Biochemist: What is the target?

Structural biologist: A WYL domain-containing protein from Syntrophales, possibly just one domain of it. The binder is a nanobody, numbered sequentially along its chain.

Biochemist: Here is the target: MINVFSLKSTFAVKVGIYDDPVVVKIRFSPKQALYIQERKWCKNQDIEKCADGSLHLTPHTSGWYDVKKWILSFGADAELLEPEDKRKEIMEEISRTAELYRSD

And the starting nanobody: QVQLVESGGGLVQAGGSLRLSCTASGRTSGIYEMAWFRQAPGKEREFLATVDWFDGDAYYMDSVKGRFTISRDKGKNTVYLQMDSLKPEDTAVYYCTAYVLGRRTTSYWGQGTQVTVSS

The two are predicted to dock like this:
């Protein structure tokens, strides 16, 4: 079974307009890179294959709300690299989420 | 810092088998994936297989699928590559890689182990 938590429409276009446009750079782990590199996620995207087998994806047309959910659906296999303010937003959300699962 | 030490390389006849090991040491708690690559003389380094550290699911390039098996032993911090039905074109230096969580994901490489398959 392929690990398919990516829905093309999830971060592409909401009703034909973006309220919250962003350009993001995402690192995918090698296992997810095998899947990600075989698809077009938006018309204007850049893919960079890294020497360690990971992959950087830059979809140039994205809404932040949708793409954030998509990134988070991969757990540790997707990492937002840019922009830094959005990376900090994800860090804060994950930190609060982790507190729900701490045992002590 | 993670250190990776590969072992198990050597000379083997075509059709034979070999098992590579790679043991991680140092700050290993953040490892979430480990992989094997190889590099034949005059060629670019080639990704072969990767294993998810927690659930053990394995993923393979078509060139080795069915002949090579990647696995891991979390208790020993070790990833393995079982290589069966070896061919002369499998001759290469084999490298393991560990992918480590942190503020930014970081990859570490072993020094490589030579595998030579004679016809």
């Amino acid at each position: 079974m392929i690990n398919v938590f990516s829905l093309k429409s999830t971060f592409a276009v909401k009703v034909g307009i973006y309220d919250d446009p962003v350009v993001v750079k995402i690192r995918f782990s090698p296992k997810q890179a095998l899947y990600i590199q075989e698809r077009k996620w938006c018309k204007n995207q850049d893919i960079e294959k890294c020497a360690d087998g990971s992959l950087h994806l830059t979809p140039h047309t994205s809404g932040w709300y949708d793409v954030k959910k998509w990134i988070l659906s991969f757990g540790a296999d997707a990492e937002l690299l840019e922009p830094e303010d959005k990376r900090k937003e994800i860090m804060e959300e994950i930190s609060r989420t982790a507190e729900l699962y701490r045992s002590d | 810092q993670v250190q990776l030490v590969e072992s198990g390389g050597g000379l083997v006849q075509a059709g034979g088998s070999l098992r590579l090991s790679c043991t991680a040491s140092g700050r290993t708690s953040g490892i979430y994936e480990m992989a094997w690559f190889r590099q034949a003389p005059g060629k670019e380094r080639e990704f072969l297989a990767t294993v998810d550290w927690f659930d053990g699911d394995a993923y393979y390039m078509d060139s080795v699928k069915g002949r090579f098996t990647i696995s891991r032993d979390k208790g020993k911090n070790t990833v393995y590559l079982q290589m069966d039905s070896l061919k002369p074109e499998d001759t290469a230096v084999y490298y393991c890689t560990a992918y480590v969580l942190g503020r930014r994901t970081t990859s570490y490489w072993g020094q490589g182990t030579q595998v030579t398959v004679s016809s």

Where do they meet?

Structural biologist: The target's site spans helix residues P30, K31, L34, E84 and R87, strand residues R27, G53, E79 and L81, and loop residues A51, D52, A76 and D77. All structures and binding outcomes here are computed, not measured in an assay.

Biochemist: Is E33->Y, in the binder's CDR1, harmful or helpful?

Structural biologist: Predicted to be helpful, so it becomes the current lead. Glutamate touches target P30 and hydrogen-bonds to S29 and the K31 backbone, but lies near the like-charged D77. Tyrosine instead packs against D77 and hydrogen-bonds to it. Relieving that repulsion probably outweighs the losses, which include binder D52's salt bridge to target K31.

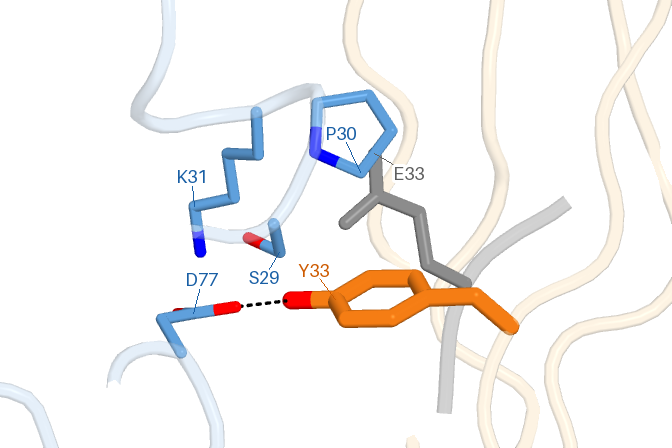
E33->Y beside target S29, P30, K31 and D77, with the old side chain gray, the new one orange and target residues blue. Each close-up shows one of several predicted models, with close polar atoms joined by dashes; the text follows the consensus of the predictions, so the two can differ.

Biochemist: Do Y59->V in CDR2 and R104->F in CDR3 improve, impair or maintain binding?

Structural biologist: They likely impair it greatly. Valine still touches target K31. Phenylalanine keeps arginine's packing on target L81 and R87, but loses the hydrogen bond to L81's backbone and the salt bridge with E84. Those losses may matter, though the edits aren't separated.

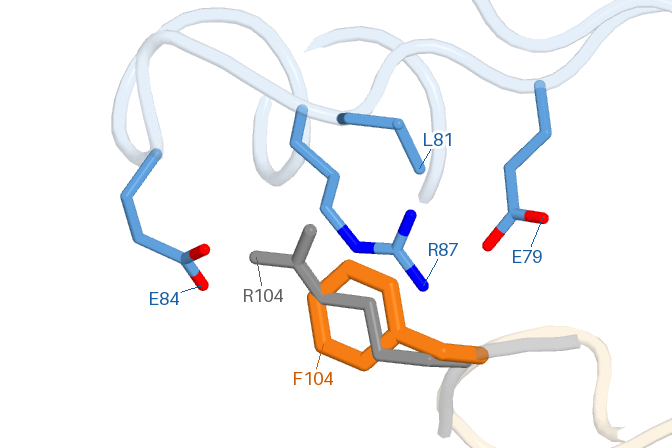
R104->F with target E79, L81, E84 and R87.

Biochemist: Would the nanobody bind better or worse after R103->N, in CDR3?

Structural biologist: Worse, by prediction. The backbone hydrogen bond to target R87 survives, but neutral asparagine cannot keep the salt bridge to E84, which may explain the decline.

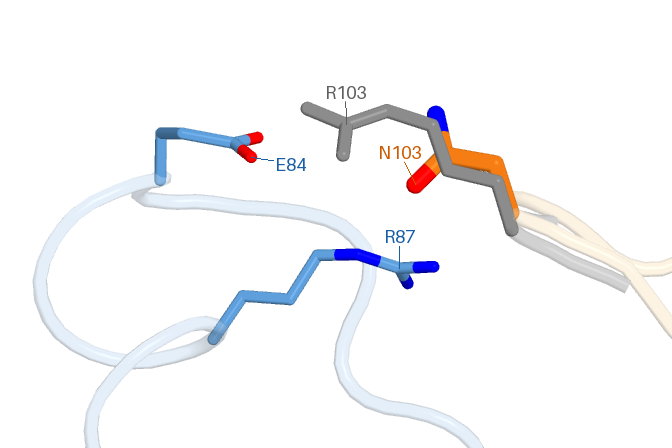
R103->N near target E84 and R87.

Biochemist: What consequence do Y33->F and R103->Y have?

Structural biologist: Predicted binding becomes far weaker, with no reliable pose. Phenylalanine lacks the hydroxyl that bonds to target D77, and tyrosine lacks the charge that pairs with E84. Either could be responsible.

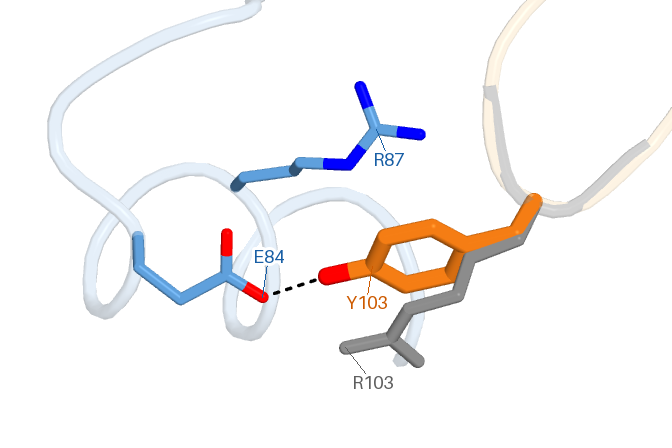
R103->Y near target E84 and R87.

Biochemist: Do Y59->Q and S107->T, the latter in CDR3, compromise recognition?

Structural biologist: Yes, predicted recognition suffers. Glutamine still rests against target K31, and threonine, like serine, touches and hydrogen-bonds to target D52. The contacts don't explain the drop.

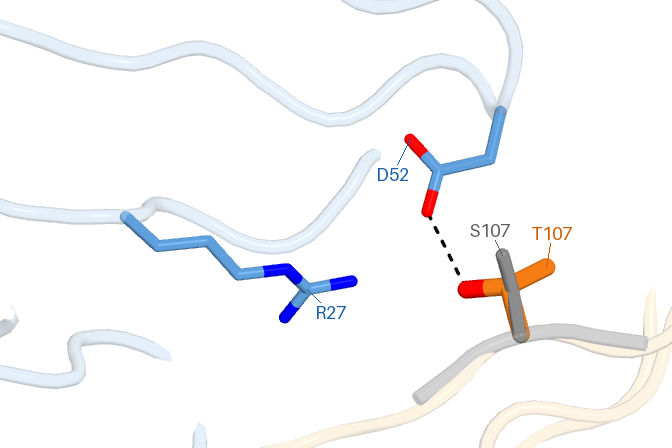
S107->T with target R27 and D52.

Biochemist: Are Y32->H in CDR1 and Y59->I harmful or helpful?

Structural biologist: Very harmful, in the prediction. Histidine keeps touching target A76 and adds D77, but loses tyrosine's hydrogen bond to R27, perhaps because it is shorter. Isoleucine still meets target K31, though without an aromatic face, so both edits are suspects.

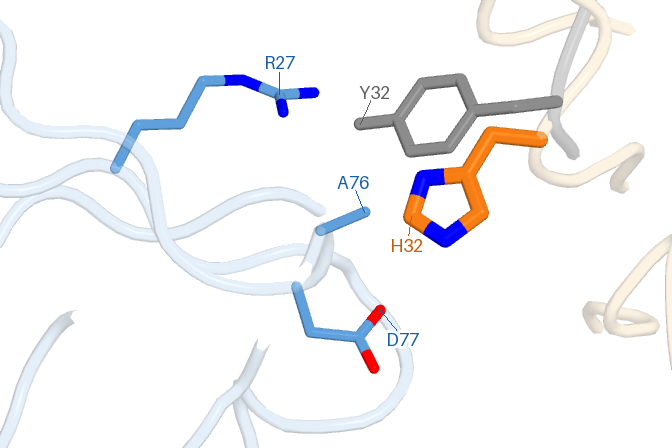
Y32->H among target R27, A76 and D77.

Biochemist: What is your estimate for Y32->F with T105->S, in CDR3?

Structural biologist: They likely impair binding severely, and no trustworthy pose emerges. Phenylalanine removes the hydroxyl available to target R27. Threonine packs on that same arginine and hydrogen-bonds to target E79; serine keeps a hydroxyl but lacks the methyl. Together they may loosen the hold on R27.

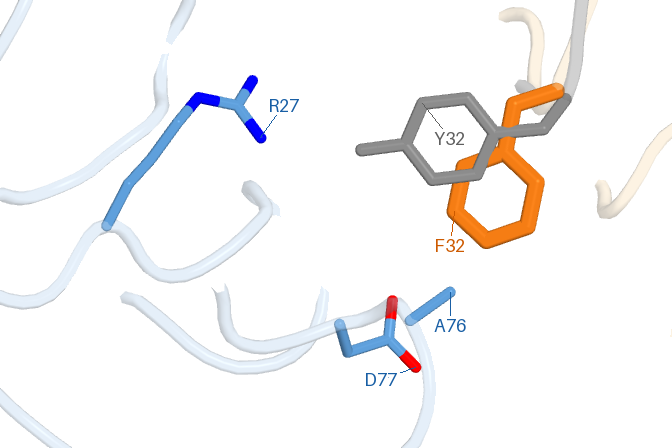
Y32->F beside target R27, A76 and D77.

Biochemist: Better or worse after Y59->E and Y99->K, the latter in CDR3?

Structural biologist: Much worse, the prediction says, with the placement left uncertain. Binder Y99 packs against target P30 and D52 and hydrogen-bonds to the latter's backbone, while Y59 lies against target K31. The new charges look complementary to D52 and K31, but may be poor replacements for flat rings.

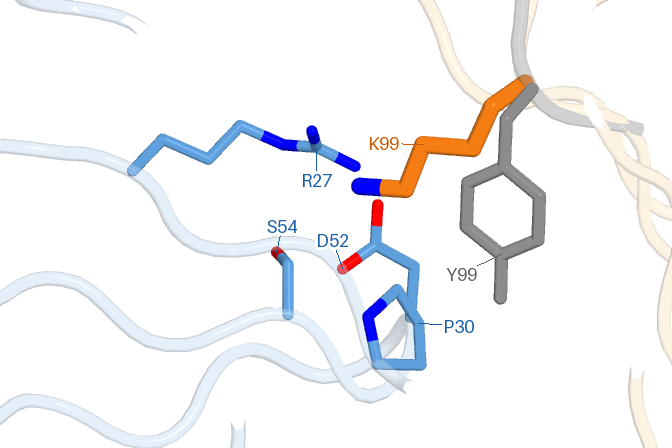
Y99->K laid onto the earlier design's pose, with target R27, P30, D52 and S54.

Biochemist: What follows from R104->S with S107->Y?

Structural biologist: Far weaker computed binding, and no dependable pose. Serine is probably too short to span target L81, E84 and R87 as arginine does, while tyrosine may crowd target D52 where serine fits.

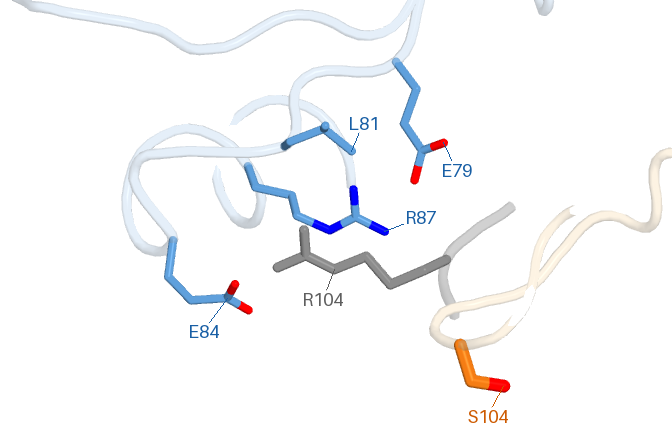
R104->S laid onto the earlier design's pose, with target E79, L81, E84 and R87.

Biochemist: Does R104->H alone compromise recognition?

Structural biologist: Yes, badly in the prediction, which cannot settle on a pose. Histidine is shorter and mostly neutral. Considering phenylalanine and serine too, I infer that this position needs arginine's reach and its ability to donate a hydrogen bond to target L81's backbone.

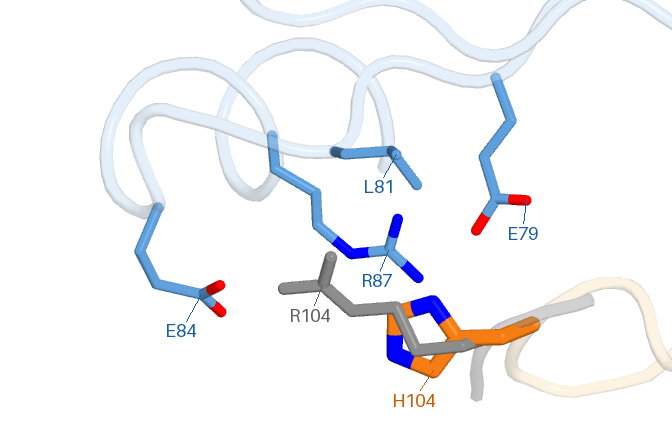
R104->H with target E79, L81, E84 and R87.

Biochemist: Are Y59->Q and Y99->D harmful or helpful together?

Structural biologist: Predicted to be very harmful, leaving no credible pose. Aspartate removes the ring against target P30 and would put negative charge near target D52. The step that paired Y59->Q with S107->T costs less, which casts suspicion on aspartate without isolating it.

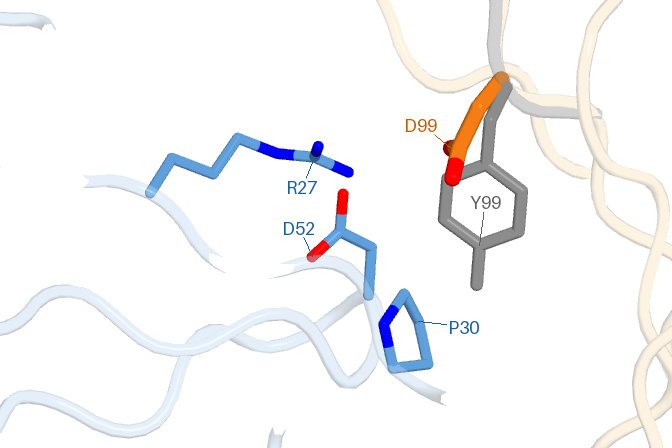
Y99->D laid onto the earlier design's pose, with target R27, P30 and D52.

Biochemist: Does T105->N improve, impair or maintain binding?

Structural biologist: It likely impairs it sharply. Threonine packs on target R27 and hydrogen-bonds to E79, whereas asparagine only grazes E79. The nanobody shifts, and despite new contacts, binder Y32 and Y33 lose their bonds to target R27 and D77. Polarity alone seems insufficient here.

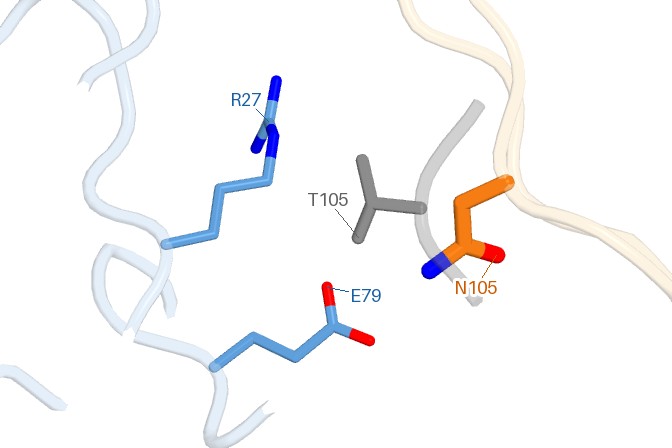
T105->N beside target R27 and E79.

Biochemist: Better or worse after Y59->F and T105->V?

Structural biologist: Better, as modelled, and both edits join Y33 in the current lead. Phenylalanine keeps a ring against target K31. Valine, shaped like threonine, keeps the packing on target R27 but gives up the hydrogen bonds to E79, so shape may matter more than those bonds. The contacts don't explain the gain, and neither edit can take sole credit.

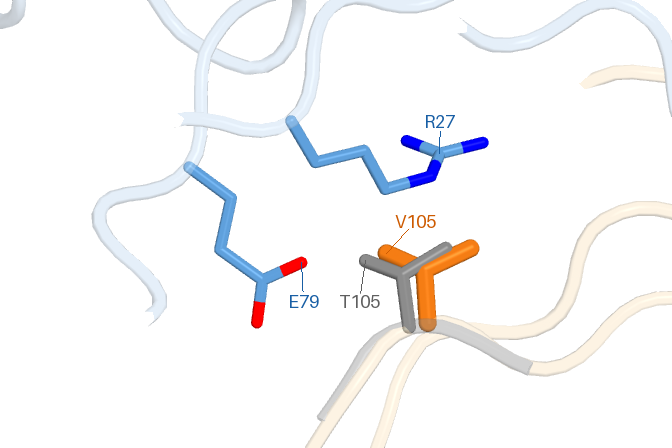
T105->V beside target R27 and E79.

Biochemist: What do R103->Y and S107->Y do to binding?

Structural biologist: It is predicted to become much weaker, with no convincing pose. In the current lead, binder R103 bonds to target R87 through its backbone, and S107 nestles against target D52. Bulky rings may not fit, but each edit also appears in an earlier unfavorable pair, and neither appears alone.

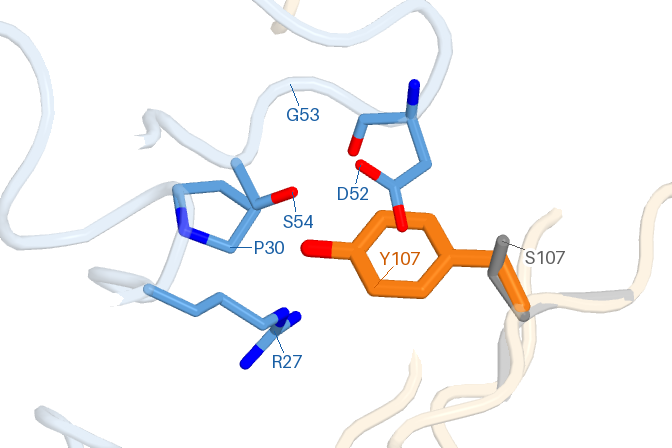
S107->Y laid onto the earlier design's pose, with target R27, P30, D52, G53 and S54.

Biochemist: Does V105->L compromise recognition?

Structural biologist: Yes, the predicted loss is large and the pose unresolved. Leucine is hydrophobic like valine, but longer and branched farther out, like asparagine. The space against target R27 seems to suit a compact side chain branched at its first carbon.

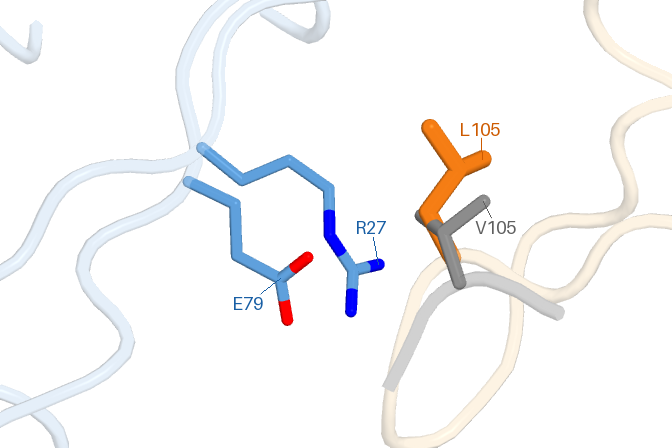
V105->L beside target R27 and E79.

Biochemist: Are Y99->H and R103->K harmful or helpful?

Structural biologist: Predicted to be very harmful. Histidine keeps tyrosine's contacts with target P30 and D52 and adds a hydrogen bond to R27, while lysine keeps the backbone bond to R87. Binder R104 loses its packing on target L81, but that hardly explains so large a fall.

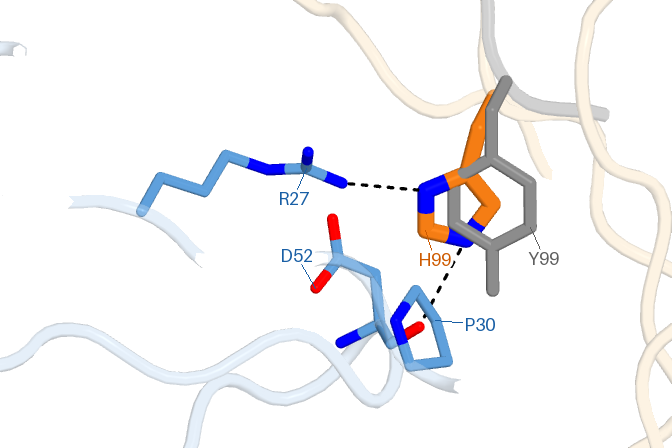
Y99->H with target R27, P30 and D52.

Biochemist: Which design comes out best overall?

Structural biologist: The one carrying E33->Y, Y59->F and T105->V. Its predicted binding is far better than the start's, and its interface is modelled with confidence: QVQLVESGGGLVQAGGSLRLSCTASGRTSGIYYMAWFRQAPGKEREFLATVDWFDGDAFYMDSVKGRFTISRDKGKNTVYLQMDSLKPEDTAVYYCTAYVLGRRVTSYWGQGTQVTVSS

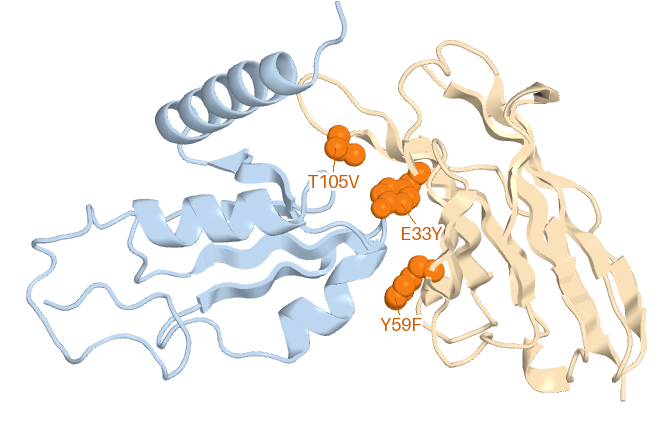
The final complex, with the target pale blue, the binder pale orange and side chains that differ from the start as orange spheres.

Biochemist: So what does this target want from a binder?

Structural biologist: The predictions favor tyrosine at binder position 33 to bond with target D77, arginine at 104 against target L81 and R87, and compact valine or threonine at 105 against target R27. They also favor keeping arginine at 103, although the target's E84 forms no salt bridge with either arginine in the final model, so charge pairing may not be the whole reason.

On evidence from paired edits, they favor binder Y32 reaching target R27, an aromatic ring at 59 against target K31, Y99 across target P30 and D52, and a small serine at 107 beside that aspartate. The binder's framework residues F37, F47 and W109, never varied, add packing around target P30, D52 and G53.

The predictions argue against an acid facing target D77, shortening either arginine, or lengthening the side chain at 105. More tentatively, avoid charges at 99 and bulk at 107.